Reading a minibinder interface on a DUF385 domain protein

The target is a DUF385 domain-containing protein from a Chloroflexota bacterium, and the binder is a 72-residue minibinder. All structures and binding effects here are computed estimates, untested by experiment.

Target sequence: MTTLQGNNPNSPPPPPAWFNKMMLWMLRSPLHGIVSKDIMLITIAGRKSGKKYTLPVSYVREGNKVICSTDRAVRLWWRNLRGGANVTLWLRGKEVTGQATVIYDDPEAIAKGIETMLKYVPRDAKYYNVRLDGGKRPLAEDIAQSAQHRVIVEIKI

Starting binder: DSEKLEELRKKLEKEFEAFLDALFNLLKALEKGGNGNDEEFEAAEDDFDDKFHAFIDAYQSYMEEEGGFDEE

Predicted starting complex, target first:
């Protein structure tokens, strides 16, 4: 039996039960050190409708900056961050707010963002279409190619 | 469209089940003494990564459709 207590009425909805179970399991399991993936929920308001959307997104964190990346053509949610936007994150079990910007038209800056993502999670290189030299170092030419098809979202929290 | 949303919901459920299967297999490989050099463990780890990403992608597709994503 689970007791739910209401929070601020403007809080994003809680994650679905199976997603929350997955996140708790990952964080508390003996596999945490082997499966070093950080997933957050990001809540974004549609620019025109004001309707809020909550999505799971892989991220890395450097201090007060949260960074994630997604496919430029396939995904739609990043488009609501153009010009800057306030977002709400569910980050390791806590709700935090942040200011999001998206880099989508600067291949050098995008490539730098991809380097940062792969510095922390090199196992994800294949999802960026980036090969690892000797299994460890991302190939610079692959990063440059990947940057043509991806965006970088930076969130100051 | 309710028909596309139902298709995406079913895909999300299928990918979640595949993710759980991959997780179970990874746990089995770990219990057999998995380490960084075990090819069986590495294959289970790769499969888990693939299913995890597929599950996250399916989740995002469902939410983008369910939310009626508007863009200017």
């Amino acid at each position: 039996m689970t007791t739910l207590q209401g929070n601020n009425p403007n809080s994003p909805p809680p994650p679905p039960a199976w997603f929350n179970k997955m996140m708790l399991w990952m964080l508390r399991s003996p596999l945490h050190g082997i499966v070093s993936k950080d997933i957050m929920l990001i809540t974004i308001a549609g620019r025109k409708s004001g309707k809020k959307y909550t999505l799971p997104v892989s991220y890395v964190r450097e201090g007060n900056k949260v960074i994630c990346s997604t496919d430029r053509a396939v995904r739609l949610w990043w488009r609501n961050l153009r010009g800057g936007a306030n977002v709400t994150l569910w980050l390791r079990g806590k709700e935090v707010t942040g200011q999001a910007t998206v880099i989508y038209d600067d291949p050098e800056a995008i490539a730098k963002g991809i380097e940062t993502m792969l510095k922390y999670v090199p196992r994800d290189a294949k999802y960026y279409n980036v090969r690892l030299d000797g299994g460890k170092r991302p190939l610079a030419e692959d990063i440059a190619q990947s940057a043509q098809h991806r965006v970088i979202v930076e969130i100051k929290i | 469209d309710s028909e596309k949303l139902e298709e995406l919901r079913k895909k999300l459920e299928k990918e979640f089940e595949a993710f759980l299967d991959a997780l179970f297999n990874l746990l089995k490989a770990l219990e057999k003494g998995g380490n960084g050099n075990d090819e069986e463990f590495e294959a289970a780890e790769d499969d888990f990564d693939d299913k995890f990403h597929a599950f996250i992608d399916a989740y995002q597709s469902y939410m983008e459709e369910e939310g009626g994503f508007d863009e200017e």

The starting design has two helices and a short tail. Its first helix rests Phe19, Leu27 and Leu30 on the target's Met22, Leu31 and Ile34. Its second helix lays hydrophobic side chains along the target's Trp18, Val35, Ile39 and Pro56, while acidic ones meet the target's Lys37, Arg75, Arg123 and Lys126. The tail reaches target Ser49, Tyr53 and Arg82. Mutations are always in the binder, and each variant is built on and compared with the reference, meaning the best design so far.

1. Glu64Leu is expected to weaken binding greatly. Glu64, late in the second helix, forms a salt bridge with target Arg75 and hydrogen bonds to the backbone of target Leu76 and Trp77. Leucine can do neither, and the model finds no reliable placement for the variant. Those backbone groups begin a helix, where exposed amides typically welcome a carboxylate, which probably explains the cost.

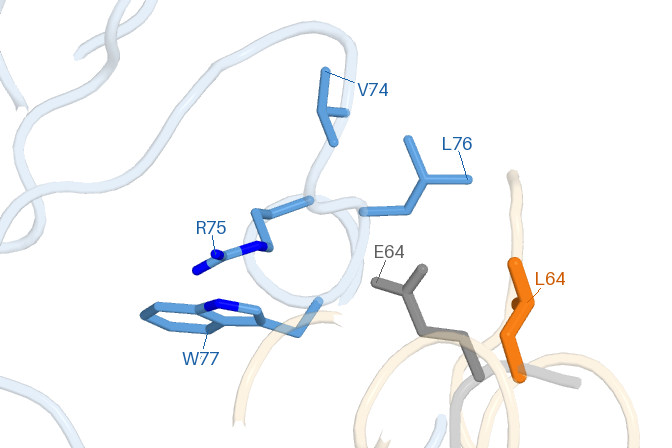
Glu64Leu beside target Arg75, Leu76 and Trp77, with the old side chain gray, the new one orange and target residues blue. In every panel, a dashed line is a polar contact in that particular model; some don't hold up in repeat predictions, and the text doesn't count them.

2. In the model, Glu45Leu/Glu64Ser/Asp70Ser renders the binder far less sticky toward the target. The original acids pair with target Arg123, pair with Arg75 and hydrogen bond to Ser49, respectively. The variant does not dock convincingly. Losing Glu64 is a plausible cause, but the three effects cannot be separated.

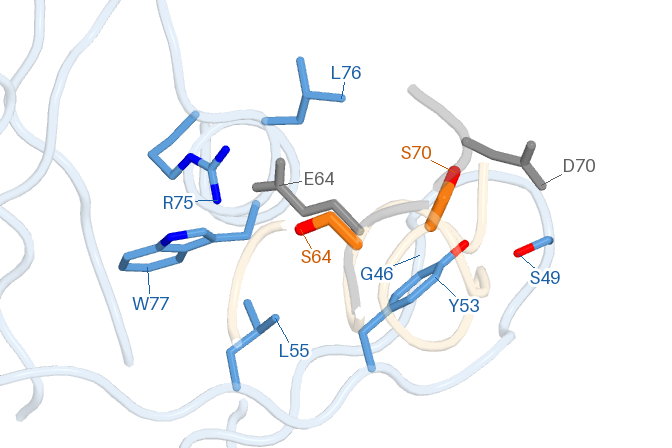
Asp70Ser and Glu64Ser, laid onto the earlier design's pose, near target Ser49, Tyr53, Arg75 and Trp77.

3. What Tyr59Val/Ser61Lys/Gly67Asp produces is weaker predicted binding. Tyr59 lies against target Trp18 and Pro56, whereas the smaller valine only grazes Phe19 and Leu55. Lys61 gives up serine's hydrogen bond to target Arg75 and brings a like charge near it. Asp67 loses the backbone hydrogen bond to target Tyr53. Any of these could contribute.

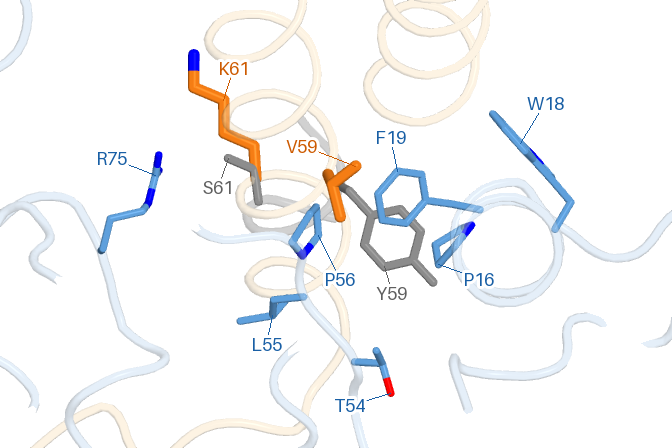
Tyr59Val and Ser61Lys near target Trp18, Leu55, Pro56 and Arg75.

4. Taken on its own, Leu12Ala appears binding-neutral in the prediction. Neither side chain at this first-helix position keeps a steady contact with the target, so there is presumably little to lose.

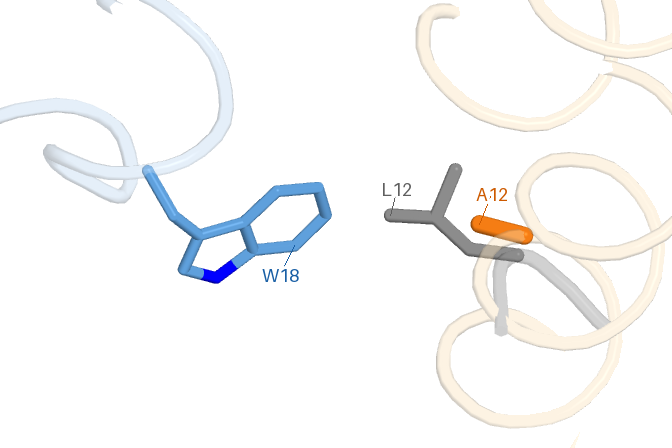
Leu12Ala with target Trp18.

5. The predicted affinity with Asp46Glu roughly equals that of the reference. The longer acid trades a salt bridge with target Arg123 for one with Lys126, apparently an even exchange. The starting design remains the reference.

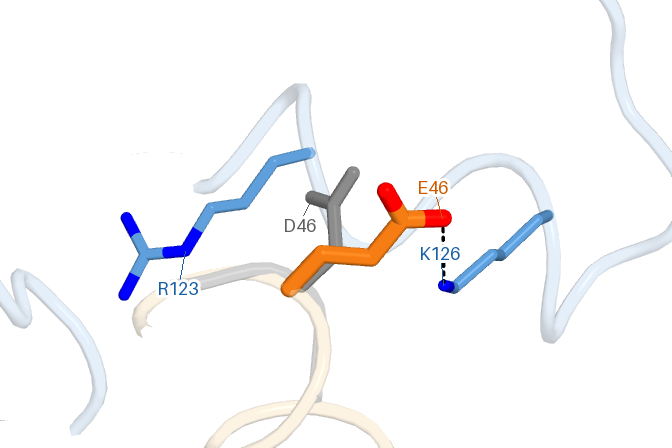
Asp46Glu with target Arg123 and Lys126.

6. Leu30Asp/Glu64Met/Glu71Arg is expected to weaken binding sharply. It puts a charge where leucine touches target Ile34, removes the carboxylate at 64, and reverses the tail charge that pairs with target Arg82. All three look unfavorable, and with no dependable bound structure the blame cannot be divided.

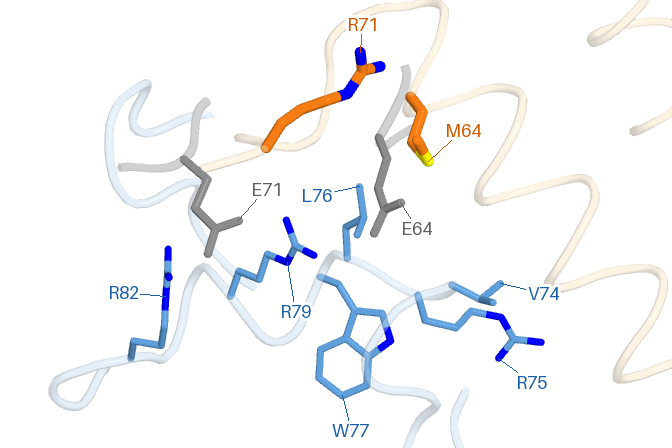
Glu64Met and Glu71Arg near target Arg75, Trp77, Arg79 and Arg82.

7. As modeled, Glu45Asp/Asp46Glu/Phe69Leu leaves the binder about as sticky as before. Asp45 keeps the salt bridge to target Arg123, although Glu46 now only brushes Lys126. In the tail, Leu69 retains phenylalanine's contacts with target Tyr53 and Trp77 and adds Leu76. Preserving charge and hydrophobicity seems sufficient here, and the reference stays.

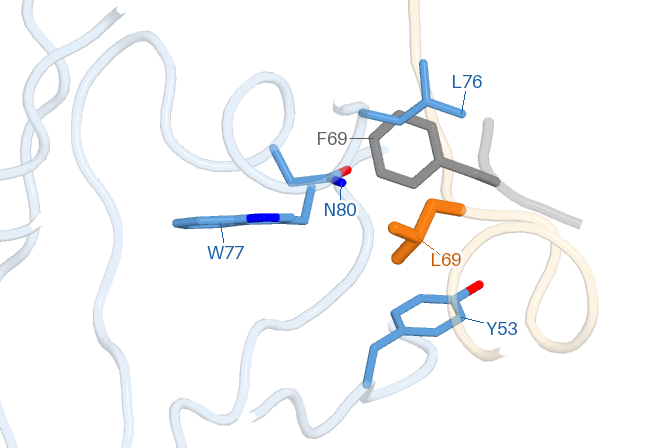
Phe69Leu among target Tyr53, Leu76 and Trp77.

8. Asp49Ala/His53Phe/Gln60Ser produces weaker binding in the calculation. Ala49 loses aspartate's salt bridges to target Lys37 and Arg123. Phe53 sits against target Tyr127 as histidine does, while Ser60 stays by target Arg75 but loses glutamine's hydrogen bond to the Pro56 backbone. The missing polar contacts are the likely cost, though none is tested separately here.

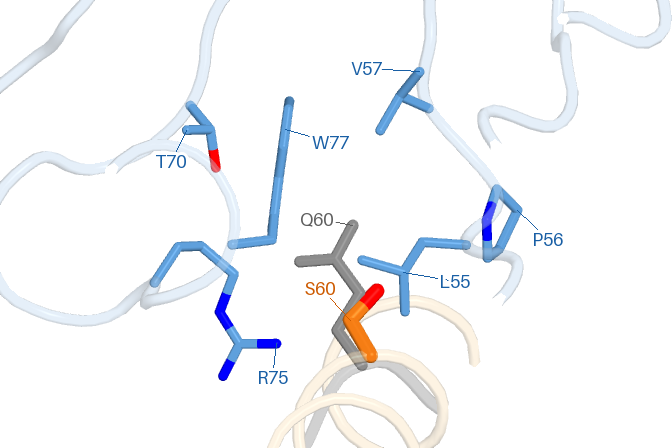
Gln60Ser near target Pro56, Arg75 and Trp77.

9. Taken as a set, Glu45His/Glu64Asp/Glu71Gln is predicted to favor binding. Asp64 keeps the salt bridge to target Arg75 and the hydrogen bonds to the Leu76 and Trp77 backbone, so a shorter acid evidently fits. His45 hydrogen bonds to target Arg123, whose salt bridge with position 45 gives way to one with binder Glu42. Gln71 leaves target Arg79 and Arg82 for Leu76. Binder Leu30 and Tyr59 also gain contacts with target Pro30 and Leu55. No single mutation can be credited, and all three are carried into the new reference.

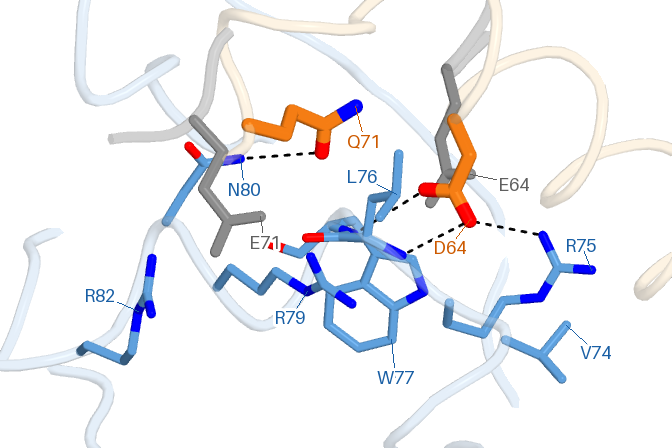
Glu64Asp and Glu71Gln near target Arg75, Leu76, Trp77 and Arg82.

10. The computed affinity with Leu30Met about matches that of the reference. Methionine covers the same target residues, Pro30, Leu31 and Ile34, suggesting that either hydrophobic side chain serves. Leucine is retained.

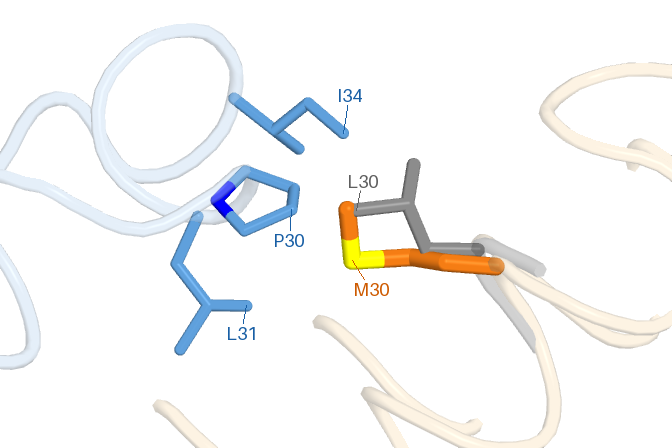
Leu30Met against target Pro30, Leu31 and Ile34.

11. Glu42Gln/Gln60Phe/Phe69Tyr is expected to weaken binding considerably. Gln42 loses the salt bridge to target Arg123. Phe60 fills glutamine's place among target Leu55, Arg75 and Trp77, but its ring cannot make the hydrogen bonds to Trp77 and the Pro56 backbone. Tyr69 adds packing around target Tyr53, yet the binder shifts and its first helix leaves target Trp25. The added packing apparently cannot offset these losses.

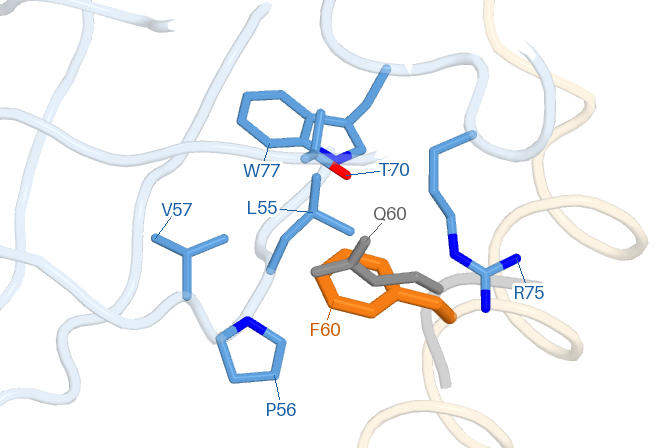
Gln60Phe among target Leu55, Pro56, Arg75 and Trp77.

12. In the prediction, Leu30Gly/Phe55Leu/Asp64Ser makes the binder much less sticky. Gly30 abandons the hydrophobic patch around target Leu31, Leu55 moves from target Trp18 to Phe19, and Ser64 merely skims the site where aspartate makes its salt bridge and hydrogen bonds. The binder is displaced, probably because several supports weaken at once.

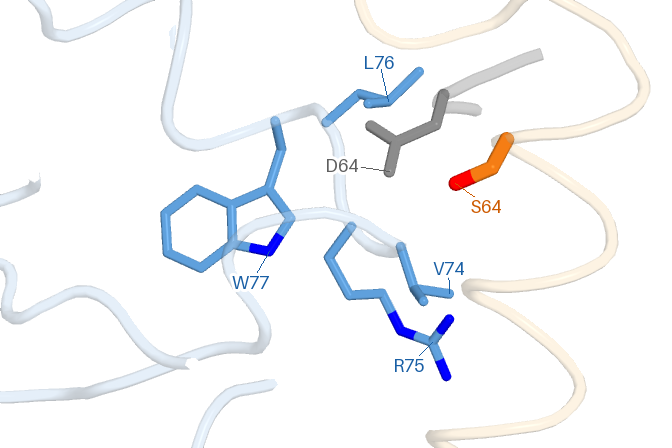
Asp64Ser near target Arg75, Leu76 and Trp77.

13. What Asp49Met produces is much weaker modeled binding. Asp49, midway along the second helix, pairs with target Arg123 and hydrogen bonds through its backbone to Tyr127. Methionine touches target Asp38, Ile39 and Arg123 but keeps neither bond, and the binder shifts, losing first-helix contacts with target Trp25 and Pro30. This lone mutation suggests the acid helps position the whole binder.

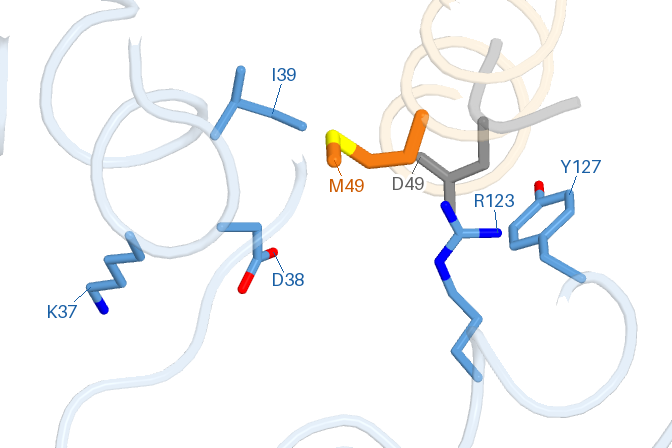
Asp49Met near target Asp38, Ile39, Arg123 and Tyr127.

14. Taken together, Phe19Asp/Leu30Glu/Asp64Ile is predicted to disfavor binding strongly. The new acids lose the hydrophobic contacts with target Met22 and the Leu31 patch. Ile64 touches target Leu76 without any of aspartate's polar bonds, and the binder moves. Each mutation plausibly mismatches its site, with charge facing nonpolar surface or the reverse.

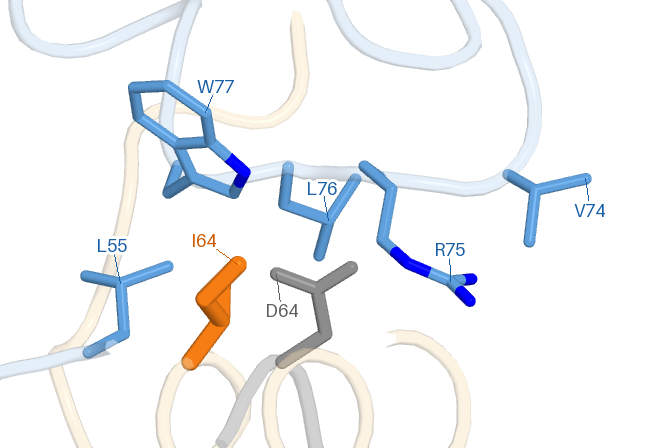
Asp64Ile near target Arg75, Leu76 and Trp77.

15. The predicted affinity with Asp49Trp falls far below that of the reference. Tryptophan reaches target Val35, Ile39 and Arg123, but the salt bridge and the hydrogen bond to Tyr127 disappear. The binder again slides off target Trp25. Extra bulk seems a poor substitute for charge here.

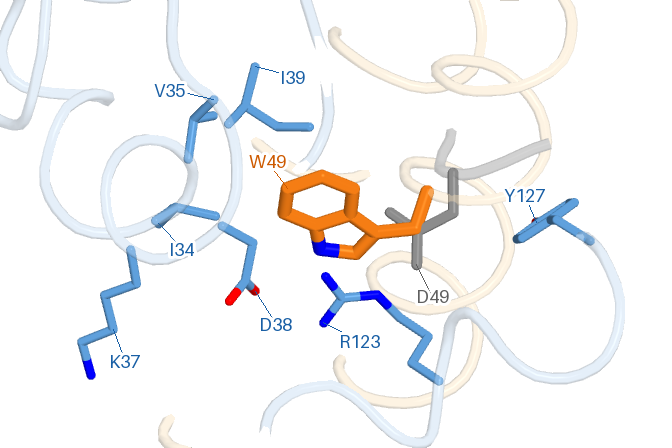
Asp49Trp near target Val35, Ile39, Arg123 and Tyr127.

16. Gly67Met is expected to improve binding. In the reference, this glycine at the end of the second helix hardly meets target Tyr53, whereas methionine lies against both Tyr53 and Trp77. Binder Glu66 also gains contact with Tyr53, and binder Asp70 forms a backbone hydrogen bond with target Lys48. The flexible nonpolar side chain probably covers unused aromatic surface, and may also steady the helix end. This variant becomes the reference.

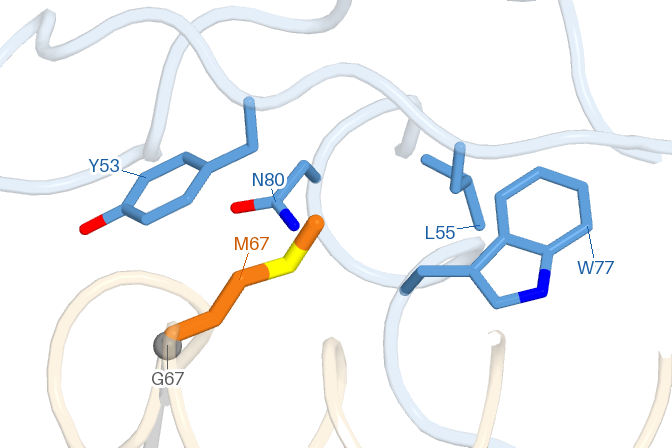
Gly67Met beside target Tyr53 and Trp77.

17. According to the model, Glu13Thr/Phe55Leu/Glu66Tyr makes the binder less sticky. Position 13 is peripheral with either residue. Leu55 again trades target Trp18 for Phe19, while Tyr66 keeps target Tyr53 and extends onto the prolines from Pro12 to Pro15. Meanwhile the first helix loses contacts with target Met22, Trp25 and Leu31, which may outweigh the new packing.

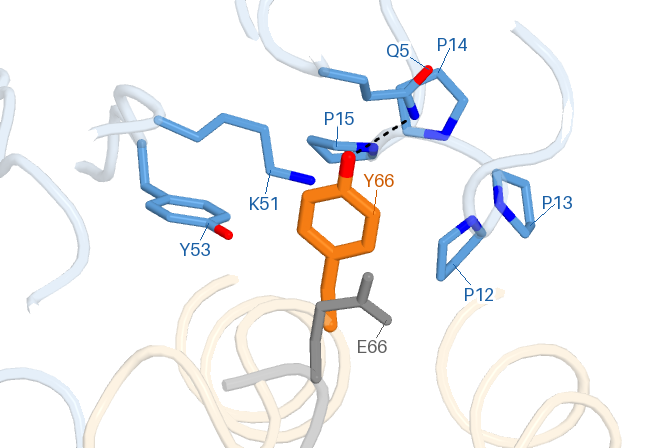
Glu66Tyr near target Pro12 to Pro15 and Tyr53.

18. Asp49Trp, now on the reference containing Met67, produces weaker predicted binding. The ring contacts target Val35, Asp38, Ile39 and Arg123 at the expense of aspartate's polar bonds, and binder His45 loses its hydrogen bond to Arg123 too. The drop is smaller than in variant 15 but again points to a preference for the acid.

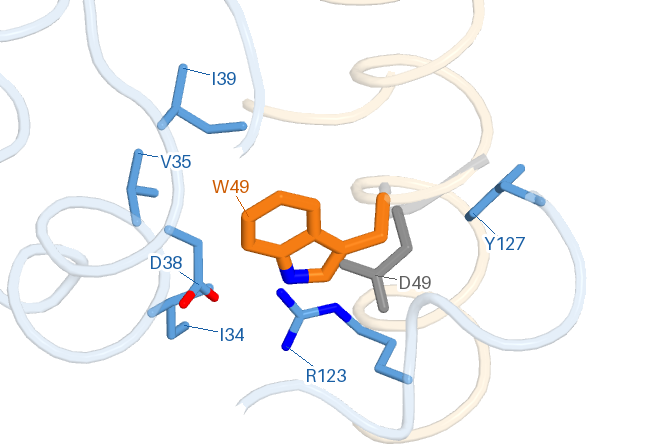
Asp49Trp beside target Val35, Asp38, Ile39 and Arg123.

19. On its own, Phe16Gly looks binding-neutral in the calculation. It removes a first-helix contact with target Trp18, and the contacts do not clearly explain why that costs so little. Phe16 is retained.

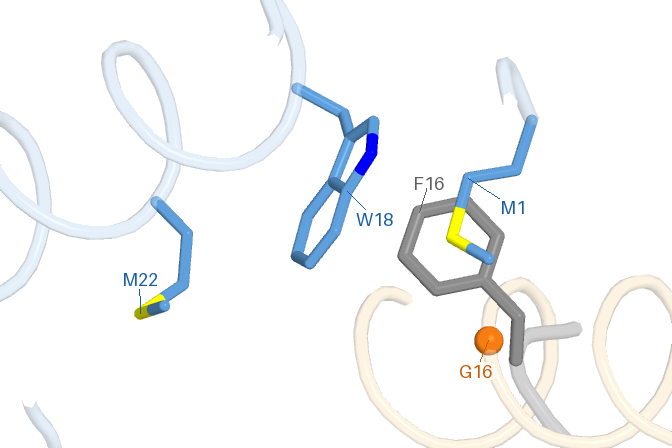
Phe16Gly near target Trp18 and Met22.

The best design overall is variant 16, carrying Glu45His/Glu64Asp/Gly67Met/Glu71Gln. It is predicted to bind far better than the starting design, with a confidently modeled interface.

Final binder: DSEKLEELRKKLEKEFEAFLDALFNLLKALEKGGNGNDEEFEAAHDDFDDKFHAFIDAYQSYMDEEMGFDQE

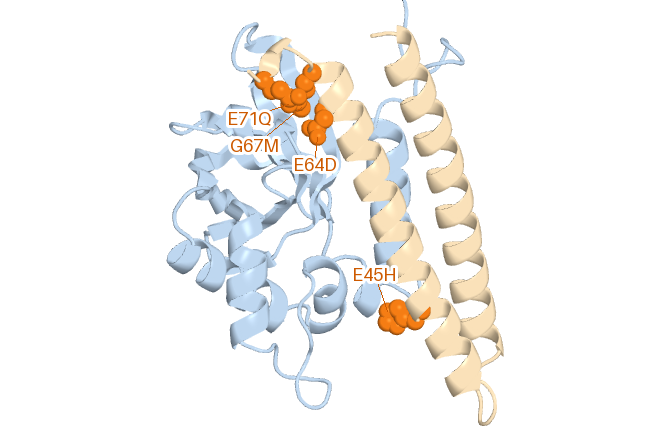
The final complex, with the target pale blue, the binder pale orange and side chains that differ from the start as orange spheres.

For this target, the predictions favor two acidic anchors on the binder's second helix: Asp49 facing target Arg123, and Asp or Glu at 64 facing target Arg75 and the Leu76 and Trp77 backbone. They also favor methionine over glycine at binder position 67, against target Tyr53 and Trp77.

With less certainty, since the evidence comes from combined mutations, they favor keeping binder Gln60 for its hydrogen bonds, aromatic residues at 19, 55 and 59 against the target's nonpolar surface, and leucine or methionine at 30 by target Leu31. Binder positions 12 and 16 tolerate smaller residues, and 46 accepts either acid. The main things to avoid are replacing either anchor with a hydrophobic side chain, even one that packs more extensively, and putting charges on the hydrophobic face of the first helix.